# A nanobody against a Myxococcia DUF1844 protein

The target is a DUF1844 domain-containing protein from Myxococcia, possibly just one domain of it.

Target sequence: MKTEDKTNSNDSFPADEIPGINFSAFIFSLSHTANMQLEEAQNGGESGKAQLILAKQTIEILEMLKEKTQGNLERDEEKMLASLLFDLRMRFVEAKKKCI

Starting nanobody: QVQLVESGGGLVQAGGSLRLSCAASGYTSSISAMGWFRQAPGKEREGVAAMSLSDGSTLYADSVKGRFTISRDKGKNTVYLQMDSLKPEDTATYYCAARIKIGRGLYSWHWGQGTQVTVSS

The two are predicted to dock like this:
């Protein structure tokens, strides 16, 4: 999420100044969730395995979104989704090696 | 700040081989992975191969497993994609890409200009 102007961070926003969600912000949020789960997975143990499973599920959601949106994305959206998915798959391989 | 320069593309007959290279320069200390994406006309860009620069882990698209191999030159900021048993379906513009960590849990890929690979039947 990007904002050009900010009010005091401790105050509530006026509704008109709240940034709206768009497809790019949505998939970025999912990818960040998966990346945090993958960072937690590297701590190992039963909790780490659970985080790895959750990350896999988040990656599958993004893959499903890619299929469902095929042909309907703007170029920047398409590039972002493709790079996020490839990066998450790579991060999953890295995390799996350390979790086990 | 990172510059990626691809080379090694060209025209090759089906069943042949090509080797792509990508040299990274500029602010390279934040690069955590390097890899290759491709895009054919009228198709979506897809990840092809990547390598973690921290532990050497690799990832390949299912369509290229067993045919393509990613490697790096330890003495240089250069990665390679060896492409064997090429098929007409591999025809695409191939882009080198570098994964940059920009924050906790935050990553982005930066892309080169691309090099054309054309596989004739």

The site is mostly helical, spanning target F28 to E39 and E78 to K98, with K66 nearby. Both chains are numbered sequentially, without an antibody scheme. Structures and effects alike come from computation, not experiment.

Each variant is built on and compared with the template, the best design so far. Changed residues belong to the binder, and their contact partners to the target.

## T58Q+R99D

T58, in CDR2, grazes target M90 and V93, while R99, in CDR3, forms salt bridges with D87 and E94 and rests against R91. The pair is predicted to be tolerated, ranking level, and the template stays. Q58 only brushes V93. D99 sits near the like-charged D87 but pairs with R91, which also gains a hydrogen bond from binder S32. These new bonds may offset the lost ones.

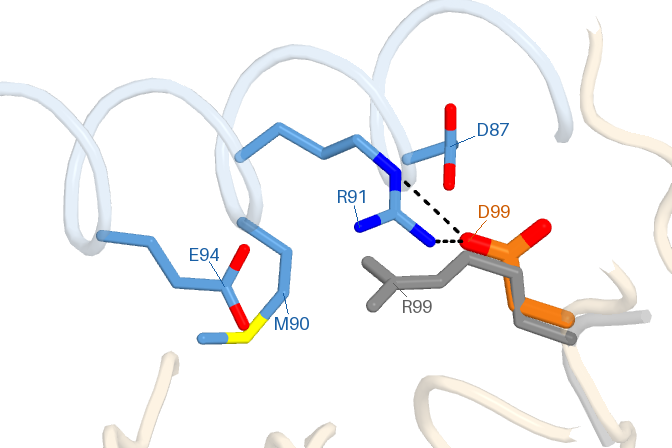
R99D beside target D87, R91 and E94, with the old side chain gray, the new one orange and target residues blue. Each close-up shows one of several predicted models, with close polar atoms joined by dashes; only those that persist from model to model count as bonds in the text.

## S57R+L59F+Y107W

In CDR2, S57 hydrogen-bonds to target K97 and L59 lies against F86, R89 and M90. Y107, in CDR3, contacts N35 and bonds to R91. The variant ranks far worse, with no reliable binding mode. All three replacements are bulkier, so crowding is plausible.

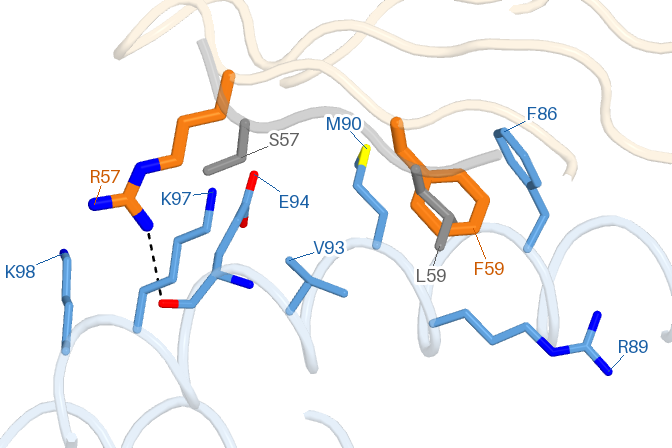
L59F and S57R with target F86, R89, M90 and K97.

## S57D+L59Y+G105F

Alongside the same two CDR2 positions, this changes CDR3's G105, whose backbone bonds to target N35 and E39. The result is a predicted loss. D57 has no stable partner, Y59 shifts toward V93 and E94, and F105 covers H32, N35, M36 and E39. Binder E44 loses target K66 and binder S52 loses E94, suggesting that the rings displace the nanobody.

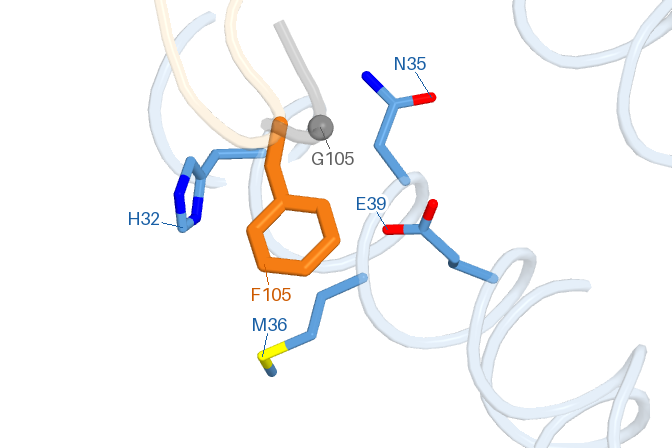
G105F with target H32, N35, M36 and E39.

## S52R+R99Q

S52, in CDR2, hydrogen-bonds to target E94, which R99 also holds along with D87. The changes are predicted to be severely damaging, and the docking becomes uncertain. Glutamine cannot form salt bridges, and arginine may not fit serine's space.

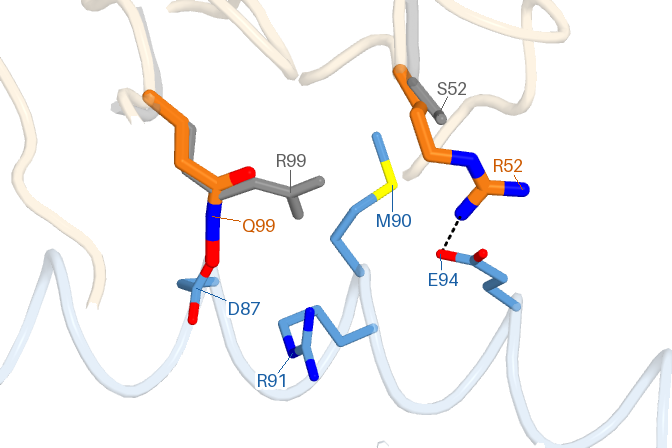
R99Q and S52R with target D87, R91 and E94.

## R99K+R104V

R99 bridges the two target acids, while R104, also in CDR3, contacts M36 and bonds to H32 through its backbone. This variant ranks far lower and cannot be placed reliably. Retaining positive charge at 99 is evidently not enough, though valine's branching could be the problem.

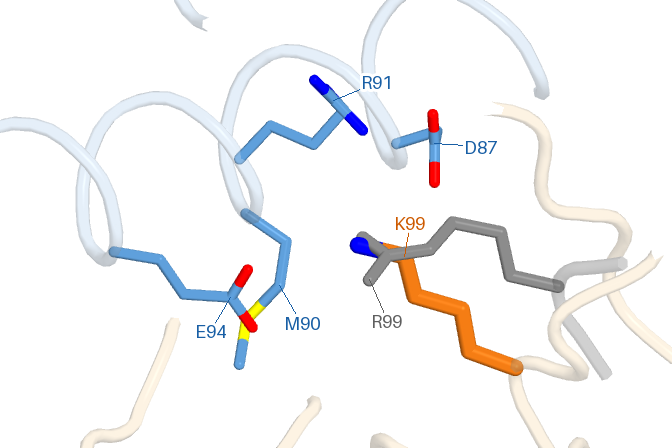
R99K with target D87, R91 and E94.

## S52P+R99A+G105S

S52 and R99 both engage target E94, and the G105 backbone meets N35 and E39. A large predicted loss follows, without a dependable complex. Alanine gives up the salt bridges, and proline may distort CDR2.

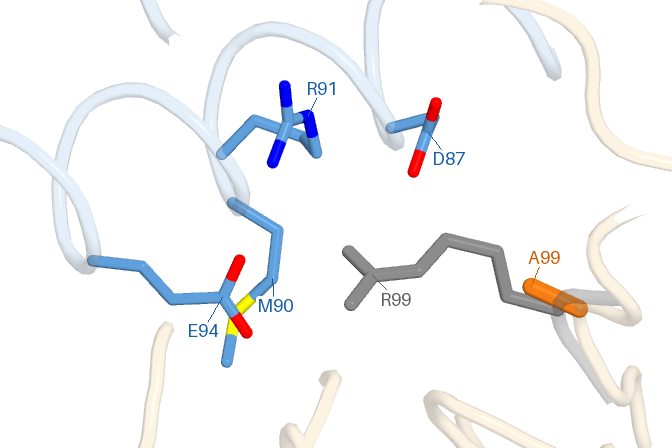
R99A, overlaid on the template's pose, with target D87, R91 and E94.

## D55G+R99V+R104K

D55, in CDR2, lies near the like-charged target E94, R99 pairs with D87 and E94, and R104 touches H32 and M36. The variant ranks much worse and finds no convincing placement. Any relief of repulsion at 55 may be outweighed by putting valine among charged residues.

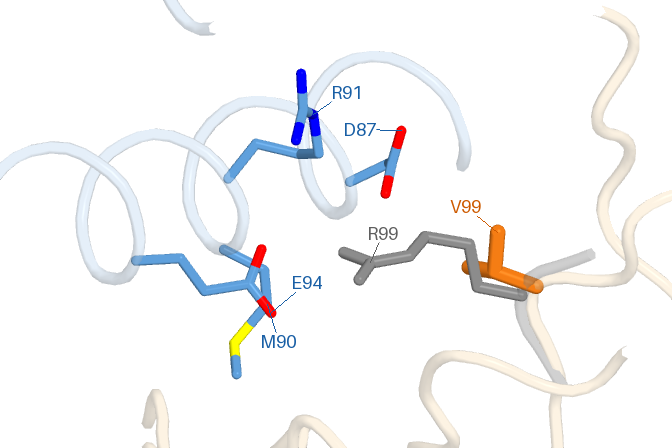
R99V, overlaid on the template's pose, with target D87, R91 and E94.

## L59E+G105N

L59 covers target F86, R89 and M90, and G105 bonds to N35 and E39. The pair is predicted to be highly damaging, leaving the complex unresolved. A carboxylate probably suits the greasy F86 and M90 surface poorly.

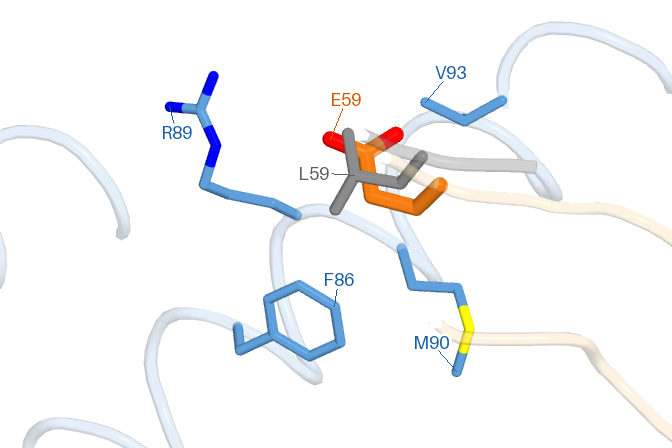
L59E with target F86, R89 and M90.

## S52N+R99H

Both original residues bond to target E94, and R99 also to D87. The predicted loss is large, again without a trustworthy pose. Histidine is shorter and mostly neutral, so it may miss both acids.

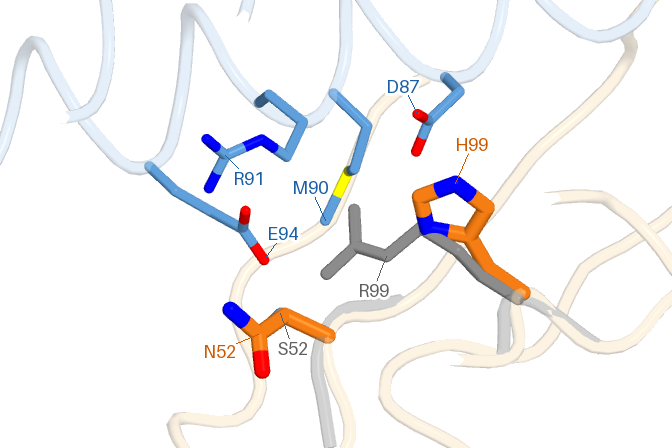
R99H and S52N, overlaid on the template's pose, with target D87, R91 and E94.

## A50W+L106F

A50, in CDR2, touches only target F86, while L106, in CDR3, sits against F28 and H32. The pair is predicted to be advantageous and becomes the template. W50 spans F86, D87 and M90 and hydrogen-bonds to D87, whereas F106 keeps leucine's partners. Binder W109 gains target L84, although R99 loses its E94 bridge. Tryptophan plausibly fills space that alanine leaves empty, but the two changes are not separated.

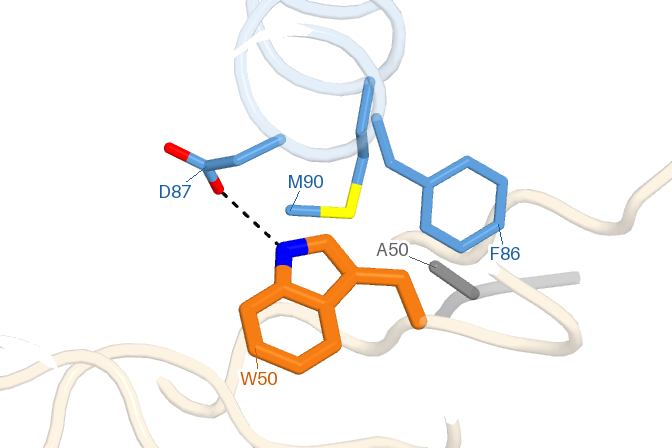
A50W with target F86, D87 and M90.

## D55E+R104S+G105S

D55 still neighbours target E94. R104 now touches M36 and pairs with E39 and E40, and the G105 backbone bonds to H32, N35 and E39. This variant ranks better and is carried forward. The longer E55 reaches K98 for a salt bridge, while S105 contacts M36 and hydrogen-bonds to E39. These gains apparently outweigh the bridges lost with S104, which merely brushes H32. The earlier loss involving G105S may therefore reflect its accompanying changes.

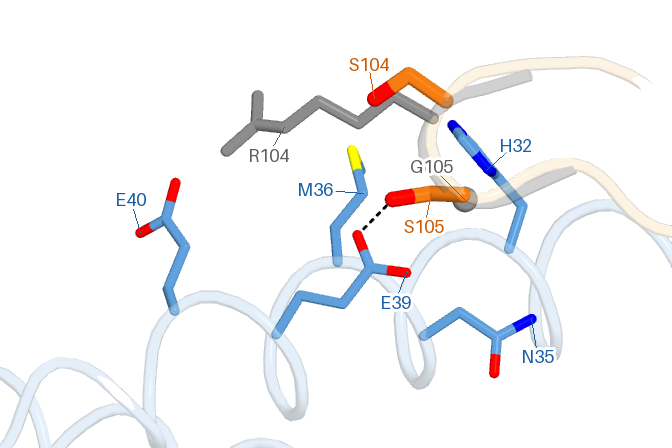
G105S and R104S with target H32, M36, E39 and E40.

## S52D+Y107F

S52 now rests on target M90, and Y107 lies against N35 and R91 while hydrogen-bonding to E39 and R91. The combination is a predicted loss. F107 keeps the packing but neither bond, and D52 puts a charge against M90. Either could be costly.

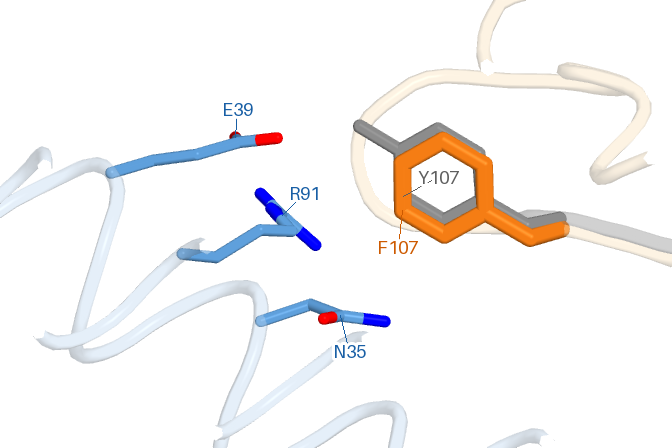
Y107F with target N35, E39 and R91.

## M51L+L59E+F106Y

M51, in CDR2, skims target M90, L59 covers F86, R89 and M90, and F106 meets F28 and H32. The variant ranks far worse, with no credible docking. This second large loss involving L59E fits a preference for a nonpolar residue there, though it is never changed alone.

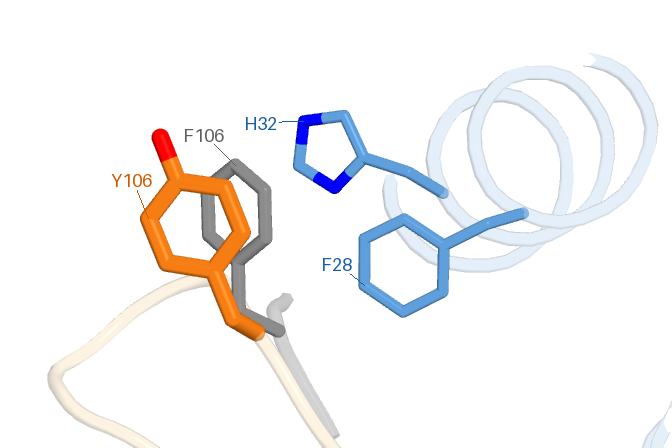
F106Y, overlaid on the template's pose, with target F28 and H32.

## E55K+F106Q

E55 touches target E94 and pairs with K98, and F106 contacts F28 and H32. The changes are predicted to be strongly damaging, and no pose is well supported. Lysine may repel K98, while glutamine offers the aromatic patch less nonpolar surface.

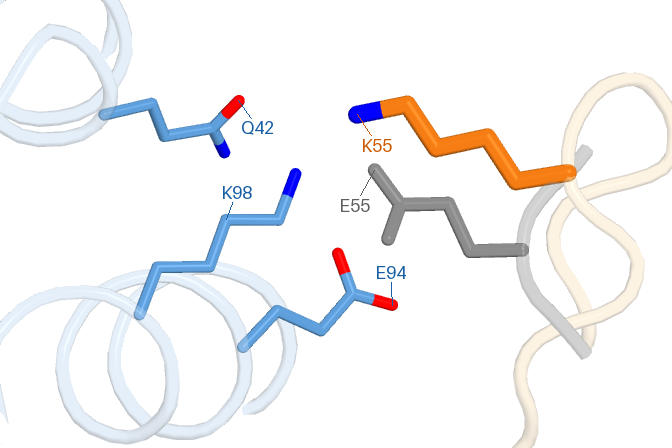
E55K with target Q42, E94 and K98.

## W50A+S57T

W50 spans target F86, D87 and M90, while S57 now contacts M90 and bonds to E94. A large predicted loss results. A50 retains only F86, and T57 shifts toward V93 and K97. Binder Y107 loses its bond to target R91 and binder W109 loses L84, although E94 regains bonds to binder S52 and R99. This supports a role for tryptophan at 50, with threonine's share unknown.

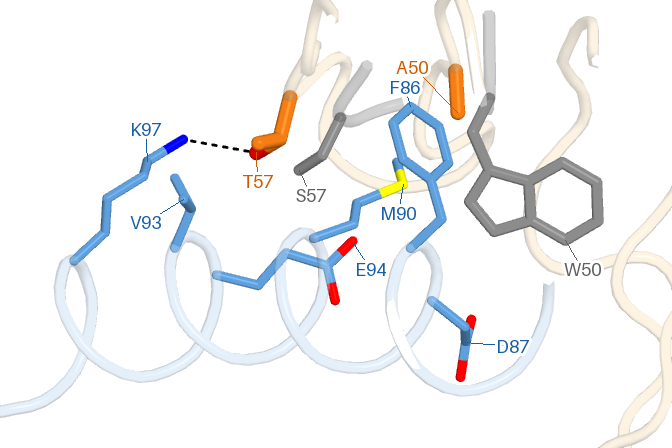
S57T and W50A with target F86, D87, M90, E94 and K97.

## E55L+Y107L

E55 pairs with target K98, and Y107 contacts N35 and bonds to E39 and R91. The variant ranks far below the template. L55 hardly reaches E94, and L107 only grazes F28 and N35. Binder S105 also loses its bond to target E39, and binder F106 its contact with H32, suggesting that CDR3 loosens without the tyrosine.

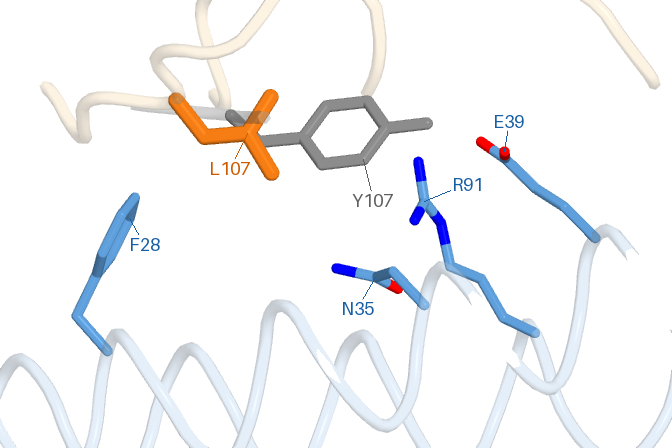
Y107L with target F28, N35, E39 and R91.

## F106L+W109H

F106 sits against target F28 and H32, and W109, in CDR3, against S83, L84 and D87. The pair gives a predicted gain and becomes the template. The restored L106 keeps the same partners, while H109 preserves the packing and adds a hydrogen bond to S83. The smaller, more polar ring may better suit this partly polar surface.

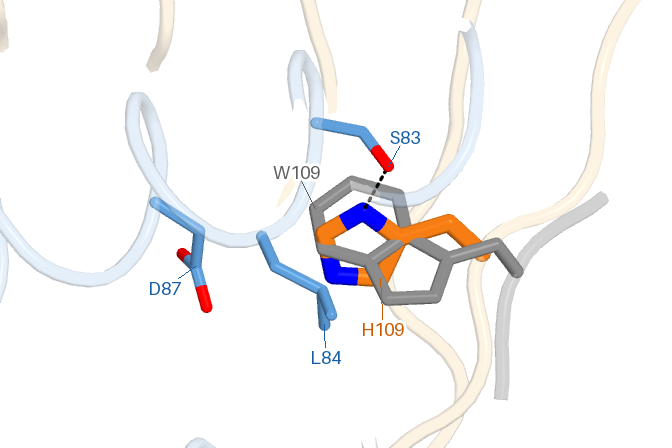
W109H with target S83, L84 and D87.

## The best design

This last template carries A50W+D55E+R104S+G105S+W109H. It ranks far better than the start, with a confidently predicted interface.

Final sequence: QVQLVESGGGLVQAGGSLRLSCAASGYTSSISAMGWFRQAPGKEREGVAWMSLSEGSTLYADSVKGRFTISRDKGKNTVYLQMDSLKPEDTATYYCAARIKIGSSLYSHHWGQGTQVTVSS

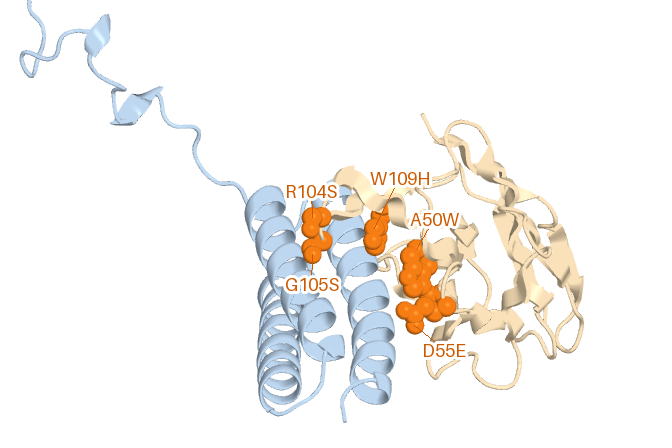
The final complex, with the target pale blue, the binder pale orange and side chains that differ from the start as orange spheres.

## What the predictions favor

The predictions favor nonpolar cover over target F86 and M90, supplied by binder W50 and L59 with framework F37 beside F86. Binder 106 needs a hydrophobic side chain against target F28 and H32, and both leucine and phenylalanine serve.

Polar contacts surround these patches. Binder Y107 bonds to target E39 and R91, S105 to E39, H109 to S83 and S57 to E94. Binder E44, E55 and R99 form salt bridges with target K66, K98 and D87. Position 99 seems to need a charged partner, since aspartate pairing with target R91 is tolerated too.

On the binder, the predictions argue against shrinking 50, replacing S52 or S57, putting glutamate or a ring at 59, and replacing Y107. They also disfavor lysine or leucine at 55, polar groups at 106, and neutral residues or lysine at 99. Every variant combines changes, so these single-position preferences remain inferences.